The target is the glycosyltransferase family 28 C-terminal domain protein from Methanothrix.

Target sequence: MIFVTVGMHNQGFDRLIEKCDLLAGQIEDKMIIQKGSTSYCPRNAEYFDFASNEEFLKLIRQSSTVITHDGAGSILNCLLNKKRTIVVPRLKEYNECRYDNKLDLALELHKMKKIHLVTDLALLTPELIREAKAANSDQFENTLLINIKKYITK

Starting minibinder: MRELARKAARVLRNPGSRRAREDFRRALDAAEGVDDSEFARLAVEELFNAGDEDALHEFLIVILAAQ

This is the structural model for those sequences.
Amino acid sequence: MIFVTVGMHNQGFDRLIEKCDLLAGQIEDKMIIQKGSTSYCPRNAEYFDFASNEEFLKLIRQSSTVITHDGAGSILNCLLNKKRTIVVPRLKEYNECRYDNKLDLALELHKMKKIHLVTDLALLTPELIREAKAANSDQFENTLLINIKKYITK
Amino acid sequence: MRELARKAARVLRNPGSRRAREDFRRALDAAEGVDDSEFARLAVEELFNAGDEDALHEFLIVILAAQ
Repeated sequence: MIFVTVGMHNQGFDRLIEKCDLLAGQIEDKMIIQKGSTSYCPRNAEYFDFASNEEFLKLIRQSSTVITHDGAGSILNCLLNKKRTIVVPRLKEYNECRYDNKLDLALELHKMKKIHLVTDLALLTPELIREAKAANSDQFENTLLINIKKYITK
Repeated sequence: MRELARKAARVLRNPGSRRAREDFRRALDAAEGVDDSEFARLAVEELFNAGDEDALHEFLIVILAAQ
């Protein structure tokens, strides 16, 4: 299963939802789309606007691949559940957000090969979605507690 | 494990709180055999359930600081 999420933003993410609907018609995998405030209604995939956090986390756990906006919570839940993660950031140039201030962290995660960062939706392809699972277990766990300790001891 | 994660989340949500940091430090010092992956997952879930995007962003920064 492929899960698409645009978060809880009060502004829709038409660019992503329309592209994912097109892709749902091109792939055999089941796709479920959380479209939030987006008015466009998918024709090739099951969709909903919002769900409880518990239902959202269940969908992430049931997925092989997650296509997500650049929300820190969505990215973290995907990575810590070891999901193949494709991040399509909201961009100021498309009036999808006020600032591109979260883009730097998405770029860093991309450089570390923890996510697939897609800013040009032409690169969001059936092949990208069907590729072998994302990088296997990474070392996030081994460094997190050490960094939390450093963070809280100052 | 869940209680320790809840205390870590409280630190991230209240970065100026000395009490939150002391509570977590004491709980961590008393803990044995902390599983880092389970701890991280539970801490993120706690912040996510609270809807605290700023704390989640800070947590992501903490993870990236590991390089």

Every structure and binding change here comes from a computational model judging predicted interfaces, and none has been measured.

Round 1 makes three substitutions in the binder: F48R, E53S and V62I. Following these, the complex shows impaired predicted binding. In the starting design, F48 rests against the target's N53, F56, L57 and G73, while E53 forms a salt bridge with target K102 and a hydrogen bond to the backbone of target A72. V62 touches the target's I148 and Y151. The variant cannot be placed reliably, but putting a charge on a largely oily patch and removing a salt bridge could both hurt. The starting design remains the parent sequence, the one each new variant is built on.

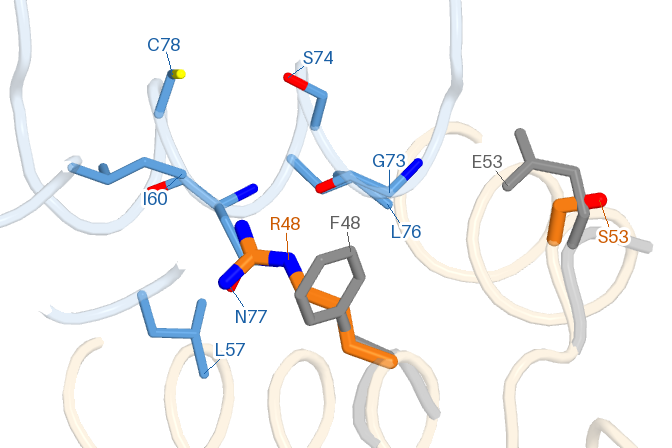
F48R and E53S laid onto the parent's pose near target L57, G73, L76 and N77, with old side chains in gray, new ones in orange and target residues in blue. Here and below, any dashes link polar atoms that lie close in one sampled model; the text goes by what most predictions agree on, which may be fewer bonds.

Round 2 tries E58Q, and predicted binding to the target is steady. The binder's glutamate lies against target Y151 and hydrogen-bonds to it, whereas glutamine only grazes that tyrosine. The hydrogen bond apparently contributes little, and the parent sequence stays.

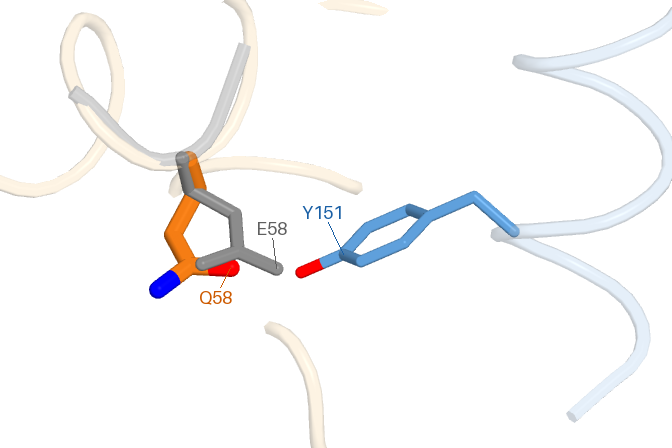
E58Q beside target Y151.

Carrying F48Y, H57Y and L64W, the binder of round 3 is expected to attach less firmly. In the parent, H57 touches target L105, and L64 meets the target's L105, L109 and M112. Both become bulkier, while the ring at binder position 48 gains a hydroxyl near target F56 and L57. Crowding is a plausible cause, though with no dependable structure and three changes at once, none can be singled out. All are dropped.

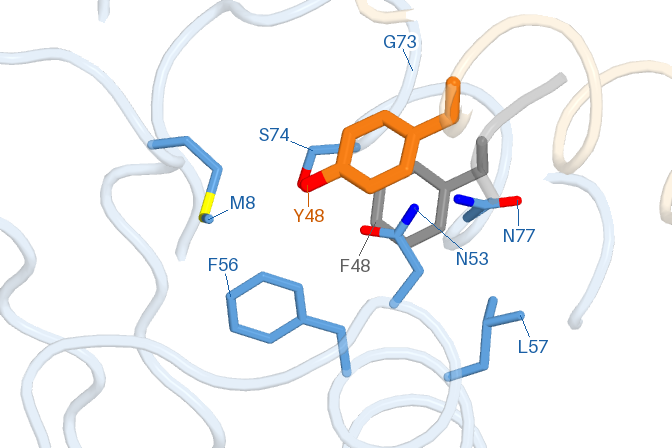
F48Y among target N53, F56, L57 and G73.

Following I63Y in round 4, the complex shows greatly improved predicted binding. The binder's isoleucine touches target F140 and L144, but the tyrosine reaches a different group, the target's L76, L79 and L80. A long, flat aromatic side chain probably covers these helical leucines in a way that a short, branched one cannot. As the only substitution, I63Y earns the credit, and it enters the parent sequence.

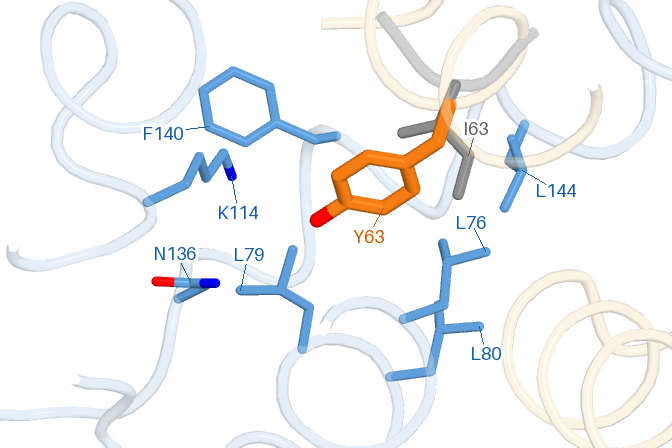
I63Y with target L76, L79, L80, F140 and L144.

For round 5's combination of L12H, A40M and V44H, computed binding is much lower. All three binder sites make nonpolar contacts in the parent: L12 with target Y151, A40 with target L80 and L144, and V44 with target L76 and L80. No trustworthy arrangement emerges for the variant. Polar histidines may be poor partners for these greasy surfaces, and methionine may need more room than alanine leaves. The parent is kept.

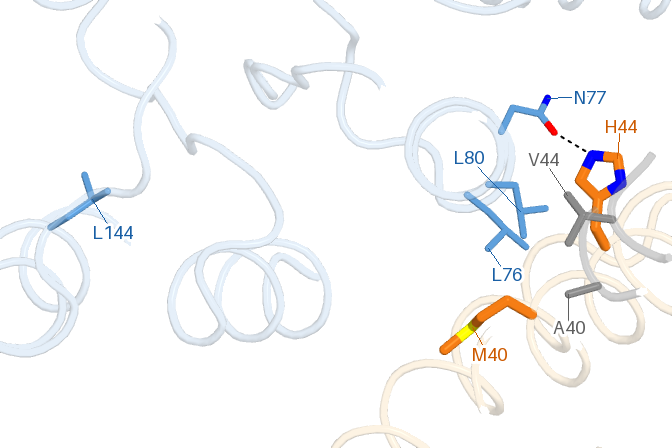
V44H and A40M near target L76, N77, L80 and L144.

With E45R in round 6, the binder is predicted to hold the target far less firmly. E45, on the binder's third helix, leans on target L57 and forms a salt bridge with target R61. The variant's position is uncertain, but the chemistry suggests a simple reading: reversing the charge turns attraction to that arginine into repulsion. The glutamate stays.

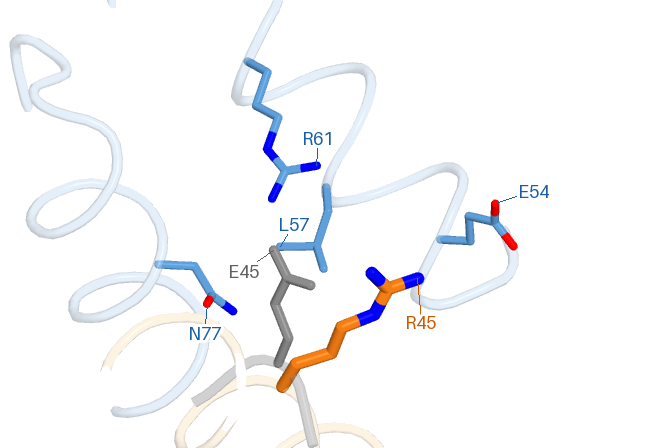
E45R near target E54, L57, R61 and N77.

Round 7 brings D36Y, H57F and Y63V, after which modelled binding is severely impaired. In the parent, D36 sits against target N142 and L145, H57 against target L105, and Y63 across the target's L76, L79 and L80. Valine is probably too short to do the tyrosine's job, which would fit round 4. The other substitutions may also matter, and there is no reliable complex to inspect. None is carried forward.

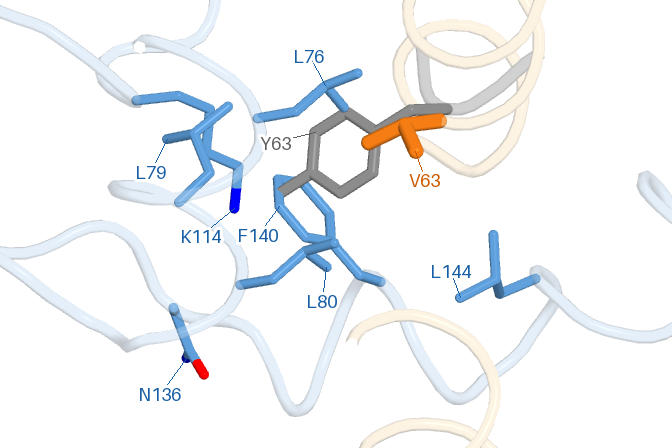
Y63V with target L76, L79, L80, F140 and L144.

For A65L in round 8, predicted binding is about the same. This alanine, on the binder's fourth helix, has no consistent contact with the target, and leucine merely brushes target N147. A larger hydrophobic side chain presumably offers little when it has so little to bury against. The parent sequence is unchanged.

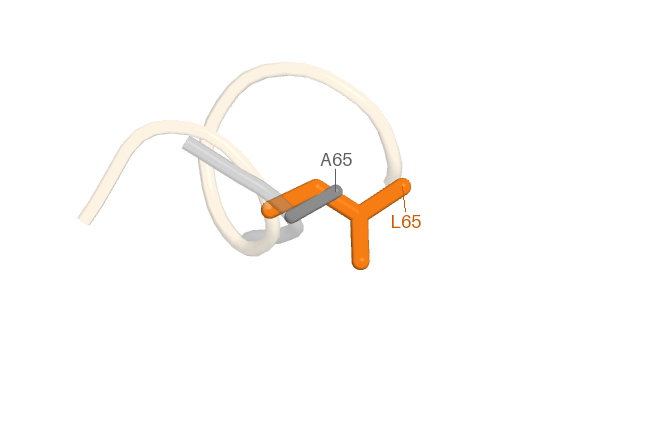
A65L, with no target residue close enough to draw.

Carrying L12F, L60A and A66G, the binder of round 9 is expected to attach more firmly. F12 keeps the leucine's contact with target Y151 and adds target I148, as a broader ring might. The other two side chains shrink. A60 still touches target L76 and L105 but gives up target A72 and L109. G66 hardly meets target N147, whereas the alanine touched both that residue and target L144 and made a backbone hydrogen bond to target T143.

Contacts shift elsewhere too: binder V11 moves from target I152 to Y151, binder F39 picks up target L144, and binder A40 leaves target L80. The binder seems to settle a little differently, so the gain cannot be assigned to one substitution. All three join the parent sequence.

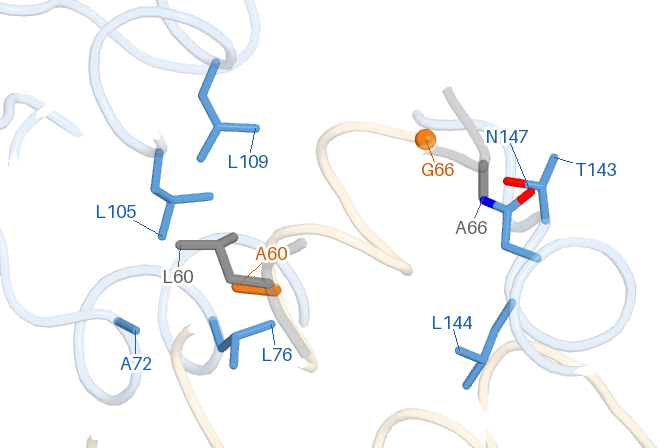
L60A and A66G with target A72, L76, L105, L109, T143, L144 and N147.

Round 10 applies A65L to this new parent, and the complex shows improved predicted binding. Binder A65 now touches target E108, and leucine extends that contact to target L105 and L109. Binder Y63 also gains a backbone hydrogen bond to target N147, while binder L64 loses one to target K114. The contrast with round 8 suggests that the intervening changes have brought hydrophobic partners within the leucine's reach: the worth of a substitution depends on the sequence around it. A65L is kept.

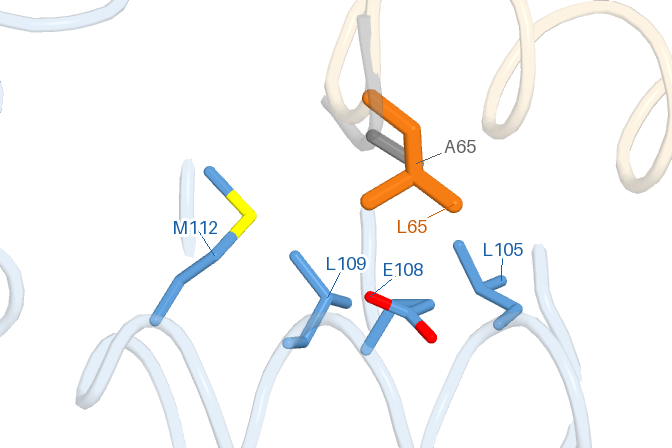
A65L beside target L105, E108, L109 and M112.

For P15V, F24L and E58R in round 11, computed binding is higher. Binder position 15 lies in a loop and makes no lasting target contact either way. L24 touches target I148 and I152, just as the phenylalanine does, and R58 gives up the glutamate's contact with target Y151. Elsewhere, binder Y63 regains contact with target L76. These contacts do not clearly explain the gain, but all three substitutions pass into the parent sequence.

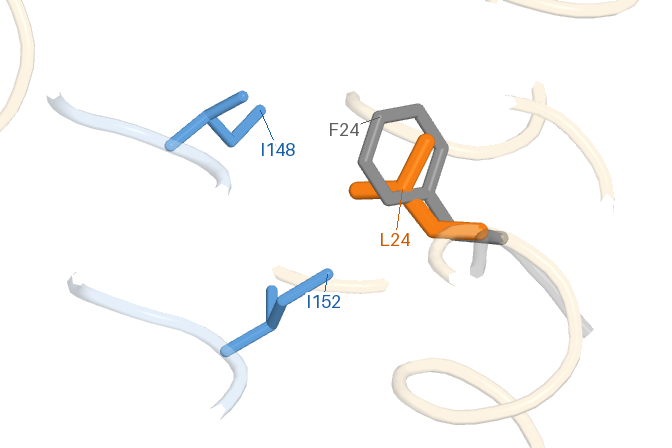
F24L beside target I148 and I152.

With L28F, D36M and F59L in round 12, the binder is predicted to attach much less firmly. In the parent, D36 hydrogen-bonds to the backbone of target N142, T143, L144 and L145, where a target helix begins. Aspartate suits such a spot because its carboxylate can cap the exposed backbone NH groups. Methionine stays nearby but makes none of those bonds.

Meanwhile, F28 broadens its contact from target K149 to include L145, I148 and I152, and L59 trades target L76 for I148. The lost cap is a likely cause, though it is not tested alone. The variant is set aside.

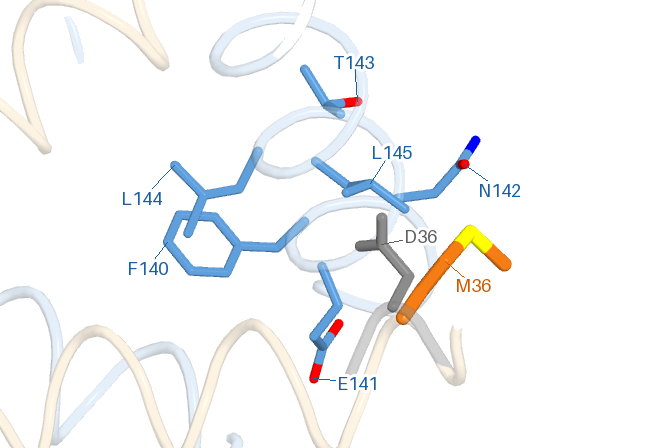
D36M beside the target stretch from F140 to L145.

Following D36H, F48Y and A60I in round 13, predicted binding is sharply impaired. H36 touches only target L145, and the backbone hydrogen bonds again disappear. Y48 retains most of the phenylalanine's contacts but loses target F56, and I60 adds target A72. Nearby, binder E53 and H57 lose their respective hydrogen bonds to target G73 and D104. This fits an important role for the aspartate cap, although extra bulk at the other two sites could share the blame. The parent stands.

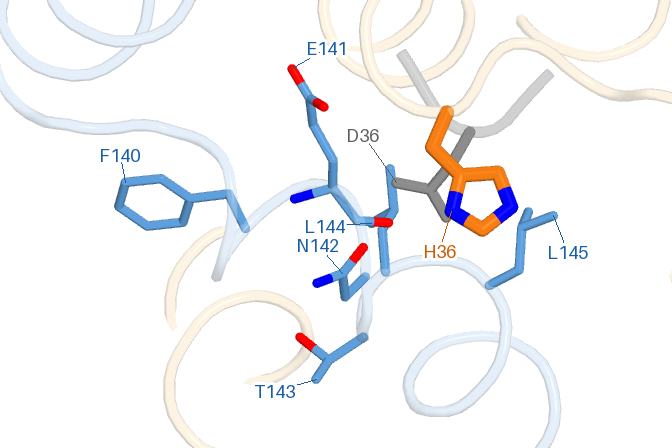
D36H near target N142, T143, L144 and L145.

For round 14's L28F, V44N and H57V, modelled binding is far lower. The parent's L28 touches target K149, its V44 nestles against target L76 and L80, and its H57 hydrogen-bonds to target D104. The variant finds no convincing placement. Asparagine would put a polar amide against two leucines, echoing the histidine of round 5, and a valine side chain cannot make the hydrogen bond. Either could contribute, and all three substitutions are discarded.

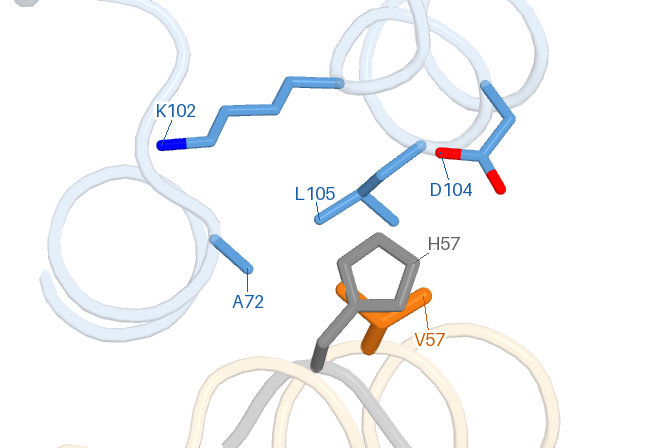
H57V near target A72, K102, D104 and L105.

Carrying G33A, the binder of round 15 is expected to attach with about equal firmness. Neither glycine nor alanine at this loop position makes regular contact with the target, so the extra methyl group seems to make no difference. The parent keeps its glycine.

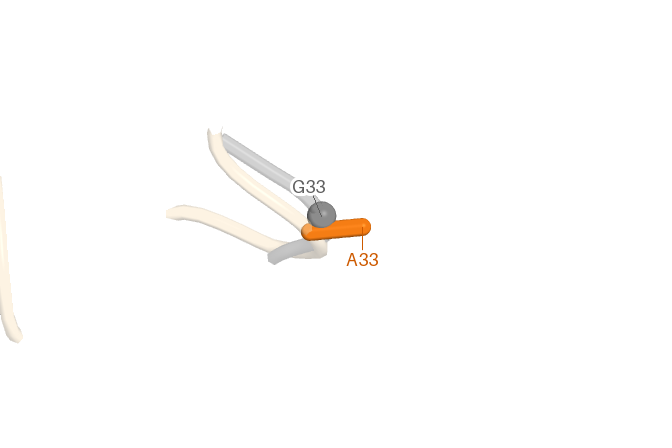
G33A, with no target residue near enough to appear.

Following L24M, V34W and S37H in round 16, the complex shows essentially unchanged predicted binding. M24 holds on to target I152 but loses I148, W34 touches target L144 as well as L145, and H37 makes a new hydrogen bond to the backbone of target L80. However, binder D36 loses its hydrogen bond to target L145, and binder F39 loses contact with the same residue. Gains and losses may cancel, and the parent sequence is retained.

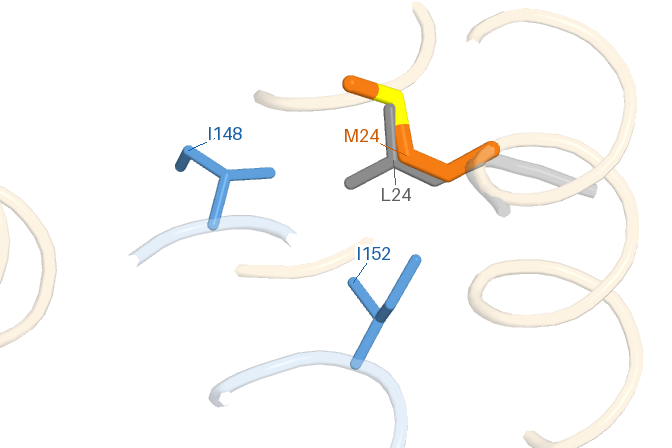
L24M beside target I148 and I152.

The best design overall is the one from round 11, predicted to bind far better than the start. It carries L12F, P15V, F24L, E58R, L60A, I63Y, A65L and A66G.

Its sequence: MRELARKAARVFRNVGSRRAREDLRRALDAAEGVDDSEFARLAVEELFNAGDEDALHRFAIVYLLGQ

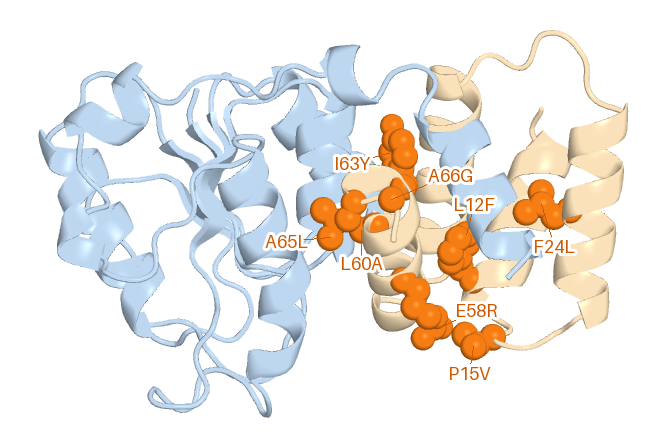
The whole final complex, with the target in pale blue, the binder in pale orange and side chains that differ from the start as orange spheres.

Against this target, the predictions favor a broad hydrophobic face with well-placed polar anchors. The clearest preferences are tyrosine at binder position 63, which ends up against target L76, L80, F140 and L144, and leucine at 65, provided it can reach target L105 and L109. Nonpolar binder residues V44, F59 and L64 also gather around target L76, with a small alanine sufficient at 60, while binder F48 covers target F56 and L57. The binder's F12, L24 and F39 line the target helix running through L144, I148 and I152.

Among polar residues, the predictions favor aspartate at binder position 36 to cap that helix, E53 to meet the backbone of target A72 and G73, and H57 to pair with target D104. Support for these, as for most of the hydrophobic face, comes from contacts and grouped substitutions, so it is less direct.

The clearest thing to avoid is arginine at binder position 45, near target R61, even though E45 is not among the final design's contacts. Variants also fare worse in the predictions when they put polar residues at 44 or replace D36, F48 or H57, always alongside other changes. Binder positions 33 and 58 appear more forgiving.